# Mutating a minibinder against interleukin-6

The target was interleukin-6 from Dreissena polymorpha.

Target sequence: MRNDEISRIVKSDNTILAFGEKLCTKRGHDEEQHNYIRQKLREVGRLLKDMRSCSGNVEKSLENFMYPDAFKFITQSCKNVAGFDGNTNTYATPSLALKIGTTLQKCLKILISKGIETNNRDLQTRAEELSKLFEINWTDDVSSNALRTRHETKQNSQKGLLP

Starting binder: SKKDKDKDKDEIVKEIRDEFEEVFELYRKVRRRGKLSREEIRELFKRFLDMMDVFFDFEDSLSEENAKKARKKMKKFFKMLEKEKSQ

Predicted structure:
């Protein structure tokens, strides 16, 4: 039995599990995609772990972090797991920084659907509003620096190769 | 040492096999009652994640033949799970 802390976080969070089920429906027929699915879940698990650590809420669920007034806190955790360096405005893993926002939007759609299906207006409304905040602000807060970092990395690699 | 390395490889293969057998046994047990509930499907999905965890943590320690066999079993389990979801 796997006892890694990220695996335990993934397997104990209903939203992460729902996201994994959707990924498997879409990609699980392709055995070469199994590692991709696993790594995608672990990325969300690391984000949840970082949010728990930063907030001191060691058992709080992904769903219970997803409030509009937590947008900047959540965005900072995304930067943390992607290795953002505030001194250089660069990411250690810029591809992760670009992808984690999309992954969170998928998790927010799961929460919106849950809110609708269970007549939970509070869950529906806060997930919709947070999703809108990501839509409006993600590029300026995260993506622009991640895209620049990745572009500069590609240029440096290409300059190192002789034509 | 070589003897300790061979023992570790045998134990890794056994650990993977035991985990996979446990997951398949759970499936057969819950399937015996007929159509699976949503909760049973969720639990089997967690077991699928367990299979992936043990496989990918030790994949580099497996022969190509054993890795192919394990991937085939994971694919088989996934197909069964998707079939249960579609009912």
């Amino acid at each position: 039995m796997r006892n890694d802390e990220i695996s335990r976080i993934v397997k104990s969070d209903n939203t992460i599990l729902a996201f994994g089920e959707k990924l498997c429906t879409k990609r699980g027929h392709d055995e070469e995609q199994h590692n991709y699915i696993r790594q995608k879940l672990r990325e969300v698990g690391r984000l949840l772990k970082d949010m728990r650590s930063c907030s001191g809420n060691v058992e709080k669920s992904l769903e219970n972090f997803m409030y509009p007034d937590a947008f900047k806190f959540i965005t900072q955790s995304c930067k943390n797991v992607a290795g953002f360096d505030g001194n250089t405005n660069t990411y250690a893993t810029p591809s992760l920084a670009l992808k984690i926002g999309t992954t969170l939007q998928k998790c927010l759609k799961i929460l919106i659907s849950k809110g609708i299906e269970t007549n939970n207006r509070d869950l529906q409304t806060r997930a919709e509003e947070l999703s809108k905040l990501f839509e409006i602000n993600w590029t300026d807060d995260v993506s622009s620096n991640a895209l620049r970092t990745r572009h500069e990395t590609k240029q440096n690699s290409q300059k190192g190769l002789l034509p | 040492s070589k003897k300790d390395k061979d023992k570790d490889k045998d134990e890794i293969v056994k650990e993977i096999r035991d985990e996979f057998e446990e997951v398949f046994e759970l499936y057969r047990k819950v399937r015996r009652r007929g159509k699976l509930s949503r909760e049973e499907i969720r639990e089997l999905f967690k077991r699928f994640l367990d299979m992936m965890d043990v496989f990918f943590d030790f994949e580099d320690s497996l022969s190509e033949e054993n890795a192919k066999k394990a991937r085939k079993k994971m694919k088989k389990f996934f197909k069964m799970l998707e079939k249960e979801k579609s009912q």

All structures and changes in binding were predicted by computation, and none was confirmed by measurement.

## Valine in place of Asp50, glutamine in place of Glu82

The predicted effect of these mutations was far weaker binding than in the starting design, which remained the current lead. Asp50, in the binder's second helix, had packed against target Met1 and formed a salt bridge with Lys11, while Glu82, in the third, grazed Thr25. The mutant could not be placed reliably on the target, perhaps because valine cannot pair with lysine's charge.

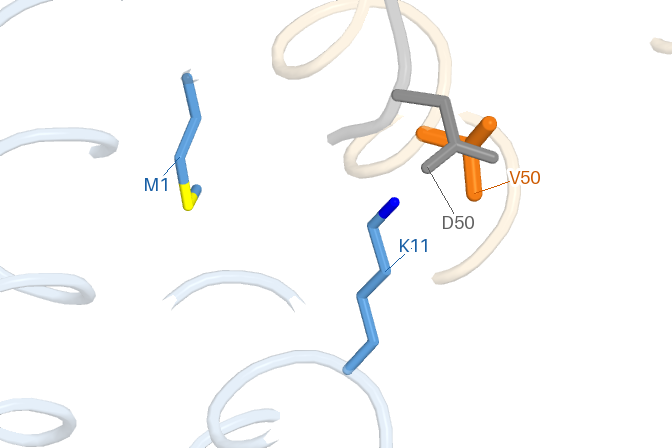
Valine in place of Asp50 (old side chain gray, new orange), with target Met1 and Lys11 in blue. These views use one predicted model apiece and draw its polar contacts as dashes; some don't hold up in repeat predictions, and the text doesn't count them.

## Glutamate in place of Asp50, tyrosine in place of Phe78

This mutant was predicted to associate far less readily than the current lead and was dropped. Its binding mode was uncertain, although glutamate preserved the charge, so charge alone may not suffice at position 50. Alternatively, tyrosine's hydroxyl may have fitted poorly where third-helix Phe78 had rested on target Cys24, Gly28 and His29.

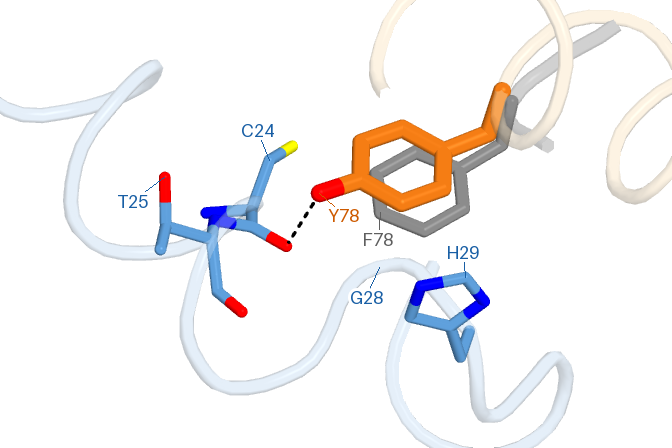
Tyrosine in place of Phe78, with target Cys24, Thr25, Gly28 and His29.

## Phenylalanine in place of Leu49, leucine in place of Phe78

The computed outcome was strongly negative for binding, and neither mutation was kept. Second-helix Leu49 had packed against target Lys11 and Leu41. No dependable complex emerged. Both new residues were hydrophobic, suggesting that size and shape mattered at one or both sites.

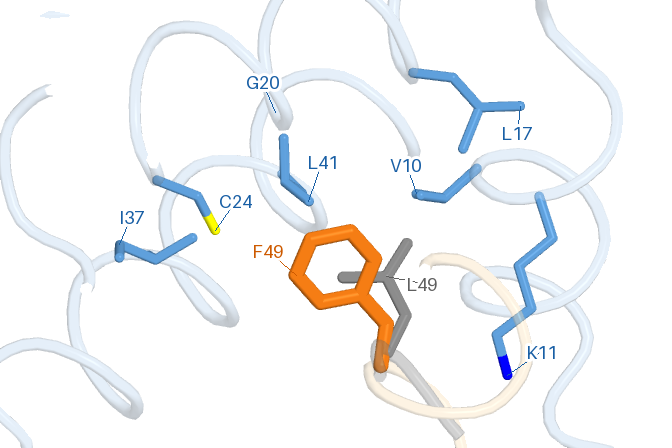
Phenylalanine in place of Leu49, overlaid on the earlier pose near target Lys11, Leu17 and Leu41.

## Leucine in place of Met52, histidine in place of Phe56

Predicted binding after these second-helix mutations was about the same, so the current lead stood. Leucine kept methionine's contact with target His34 and added Arg38, whereas histidine held only Arg38, giving up His34 and Asn35. Elsewhere, binder Val54 reached target Arg2, and binder Asp57 lost its salt bridge to target Arg38. Gains and losses may have cancelled.

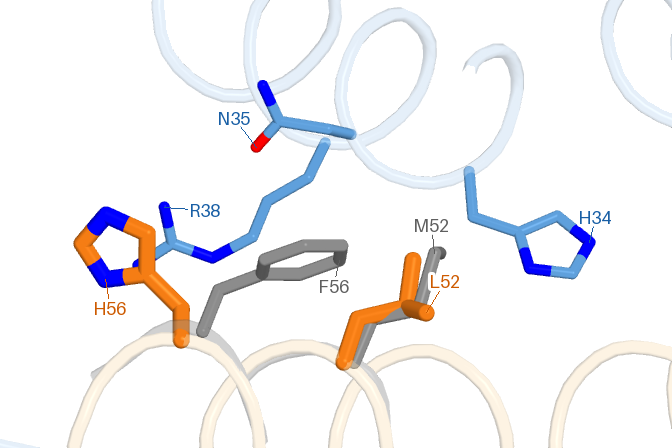
Leucine in place of Met52 and histidine in place of Phe56, with target His34, Asn35 and Arg38.

## Lysine in place of Arg42, glutamine in place of Phe45

These second-helix mutations yielded a far looser predicted binder with no well-defined placement, and were discarded. Arg42 had lain against target Leu17 and formed a salt bridge with Glu21, while Phe45 covered Leu17, Gly20, Glu21 and Cys24. Glycine leaves room for a flat ring, which polar glutamine probably replaced poorly, although lysine may have shared the blame.

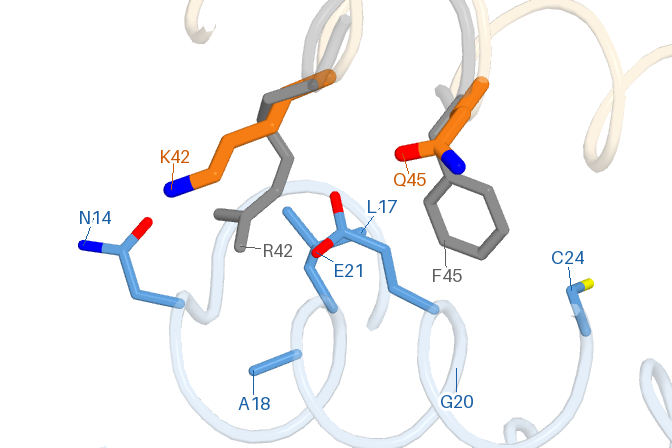
Lysine in place of Arg42 and glutamine in place of Phe45, overlaid on the earlier pose near target Leu17, Gly20, Glu21 and Cys24.

## Serine in place of Arg47

The modelled effect was binding neither stronger nor weaker, and the mutation was not retained. Although it sat in the second helix among interface residues, neither side chain touched the target consistently.

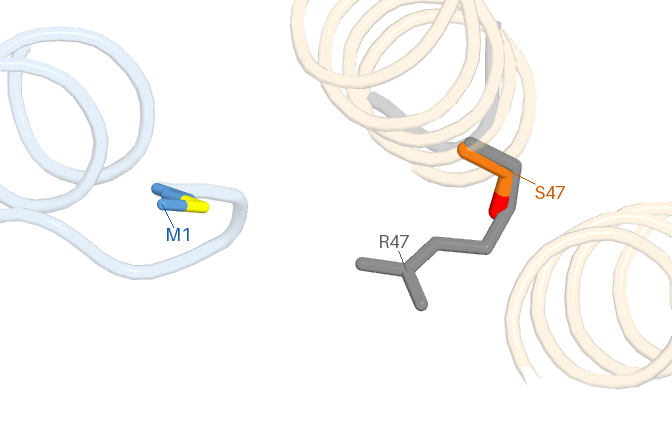
Serine in place of Arg47, with target Met1.

## Tryptophan in place of Arg42

This mutant was expected to associate far less readily than the current lead and was set aside. With just one mutation, the complex became uncertain. Tryptophan is bulky and uncharged, so it may have crowded target Leu17 while forfeiting the salt bridge to Glu21.

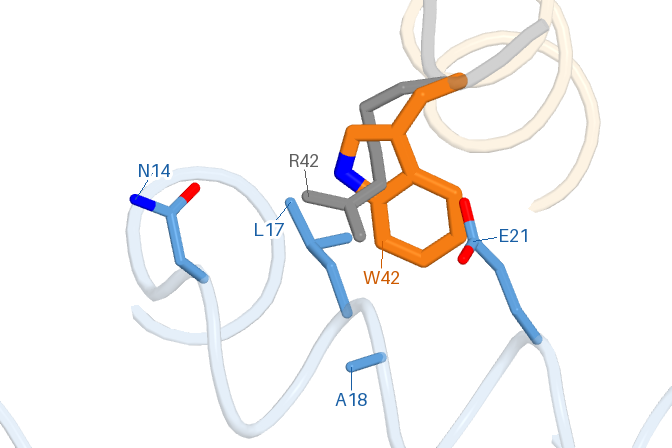
Tryptophan in place of Arg42, overlaid on the earlier pose near target Asn14, Leu17, Ala18 and Glu21.

## Proline in place of Lys3

The computed outcome was positive for binding, and this mutant became the current lead. Position 3, in a loop at the binder's N-terminus, made no persistent contact before or after. Distant binder Glu82 now packed against target Thr25, but the contacts did not explain the gain.

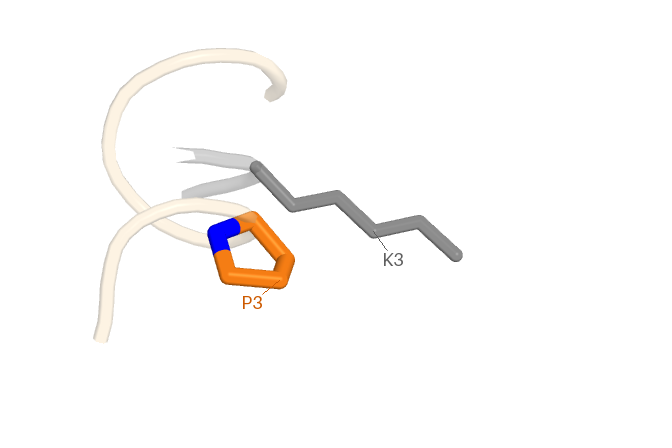
Proline in place of Lys3, with no target residue close enough to show.

## Histidine in place of Phe45, valine in place of Met52

Predicted binding after these mutations was far weaker, with no trustworthy pose, and both were rejected. Histidine offered a smaller, more polar ring to the patch around target Gly20. Valine, short and less suited to helices, may not have reached target His34 and Arg38 as methionine had.

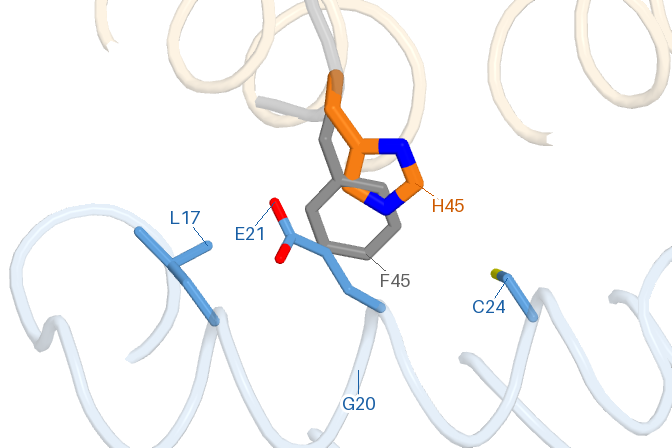
Histidine in place of Phe45, overlaid on the earlier pose near target Leu17, Gly20, Glu21 and Cys24.

## Methionine in place of Glu15, isoleucine in place of Leu49

This pair yielded a predicted binder roughly equivalent to the current lead and was not adopted. Methionine lost first-helix Glu15's faint contact with target Arg2, while isoleucine, leucine's equal in size, preserved packing on Lys11 and Leu41. Binder Lys46 gained packing on target Lys11 and binder Lys85 a hydrogen bond to Thr25, but binder Asp53 and Glu82 lost their respective links to those residues.

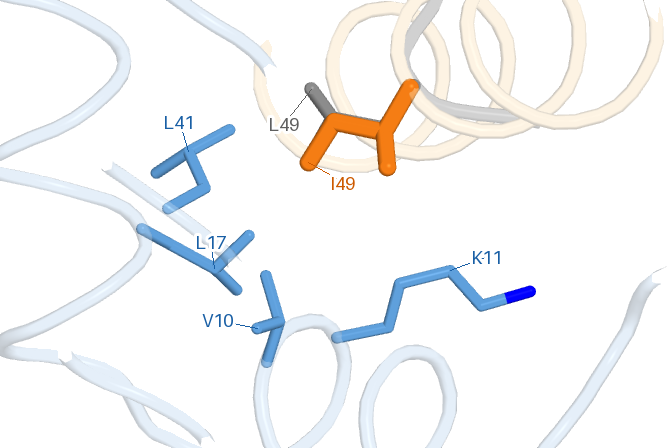
Isoleucine in place of Leu49, with target Val10, Lys11, Leu17 and Leu41.

## Asparagine in place of Lys75, leucine in place of Lys85

The predicted effect was stronger binding, and the mutant, still carrying Pro3, became the current lead. Both third-helix lysines had only brushed the target. Asn75 packed against and hydrogen-bonded to target His34, while Leu85 settled on Glu21 and Cys24. Either shorter side chain may have supplied the better fit.

Binder Phe45 also reached target Leu41, and binder Asp57 hydrogen-bonded to the backbone of Arg2, although binder Phe56 left His34 and Glu82 left Thr25.

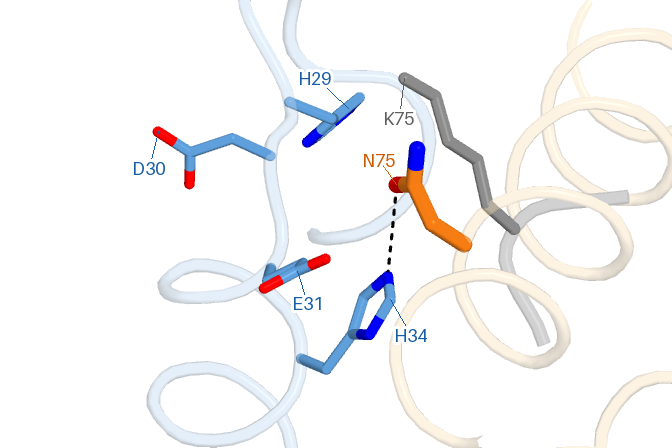
Asparagine in place of Lys75, with target His29, Asp30, Glu31 and His34.

## Methionine in place of Arg42, tyrosine in place of Phe45

This mutant was predicted to associate far less readily, leaving the current lead unchanged. It had no reliable placement. Methionine could reproduce neither arginine's salt bridge to target Glu21 nor the hydrogen bond it now made to Asn14. Tyrosine's hydroxyl may also have been unwelcome near Leu41.

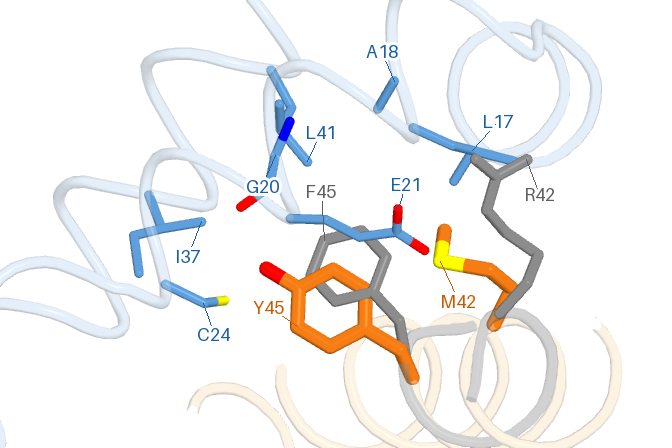
Methionine in place of Arg42 and tyrosine in place of Phe45, overlaid on the earlier pose near target Leu17, Glu21 and Leu41.

## Proline in place of Lys46

The computed outcome was strongly negative for binding, and the mutation was abandoned. Proline touched target Leu17 just as lysine had, so contacts did not account for the loss. Lacking a backbone amide hydrogen, it probably disturbed the second helix.

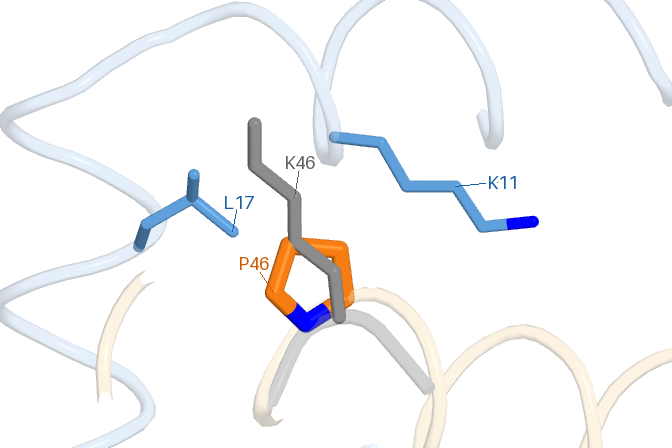
Proline in place of Lys46, with target Lys11 and Leu17.

## Isoleucine in place of Lys46 and of Lys79

Predicted binding after these mutations was stronger, and both joined the current lead. Ile46 kept target Leu17 and added Lys11, plausibly helped by removing a positive charge beside that lysine. Third-helix Ile79 packed on target His29, where Lys79 had made no lasting contact. Binder Phe58 also reached target Arg2, and binder Asn75 reached Glu31. Neither mutation was tested alone.

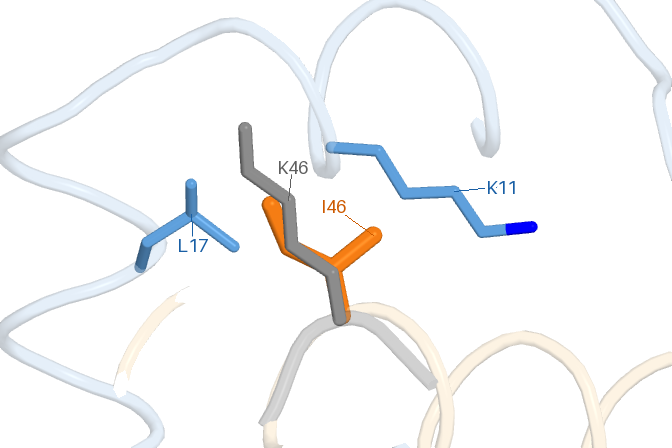
Isoleucine in place of Lys46, with target Lys11 and Leu17.

## Valine in place of Phe45, leucine in place of Met74

These mutations yielded a far looser predicted binder with an unresolved pose, and were not kept. Valine was probably too small to span target Leu17, Cys24 and Leu41, though replacing third-helix Met74, which had packed against target His34, may have contributed.

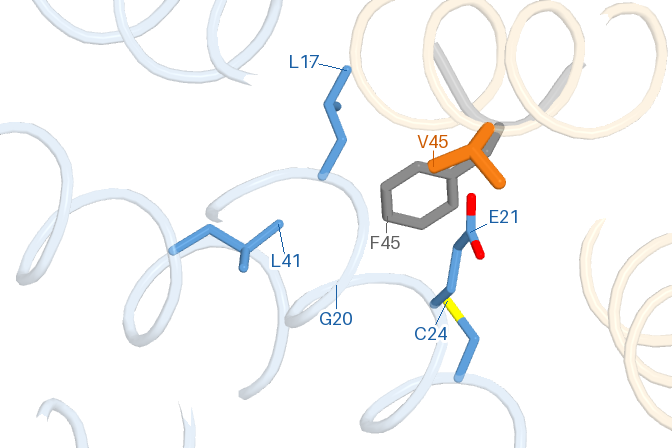
Valine in place of Phe45, with target Leu17, Gly20, Glu21, Cys24 and Leu41.

## What this target wants from a binder

The best design carried Pro3, Ile46, Asn75, Ile79 and Leu85. Its interface was modelled confidently, and its predicted binding far exceeded the starting design's.

Final binder: SKPDKDKDKDEIVKEIRDEFEEVFELYRKVRRRGKLSREEIRELFIRFLDMMDVFFDFEDSLSEENAKKARKKMNKFFIMLEKELSQ

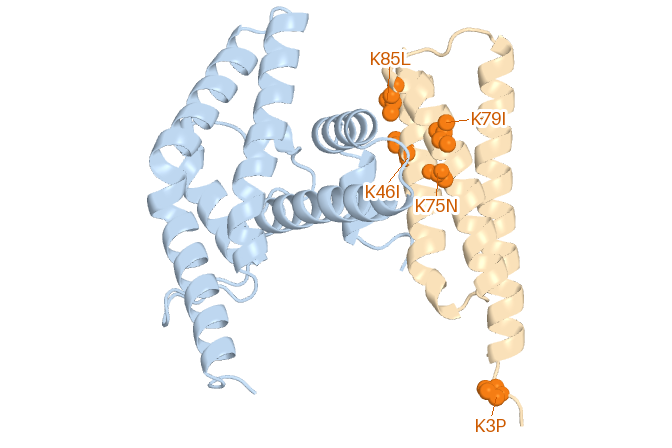
The final complex, with the target pale blue, the binder pale orange and mutated side chains as orange spheres.

The predictions favored a second helix with arginine at 42 facing target Asn14 and Glu21, phenylalanine at 45 over Gly20, and leucine or isoleucine at 49 against Leu41. Binder Asp50, Asp53 and Asp57 complemented the target's positive Lys11 and Arg38, while binder Met52, Phe56 and Phe78 covered the surface around target Cys24, His34 and Asn35.

Around this core, the predictions favored trading lysines for hydrophobic side chains at 46, 79 and 85 and for a small hydrogen-bonding one at 75, though these were tested only in pairs. They argued against tryptophan at 42 and proline at 46. Every mutant that altered Phe45, Asp50 or Phe78 also fared far worse, always alongside a second mutation, so even conservative replacements there looked risky.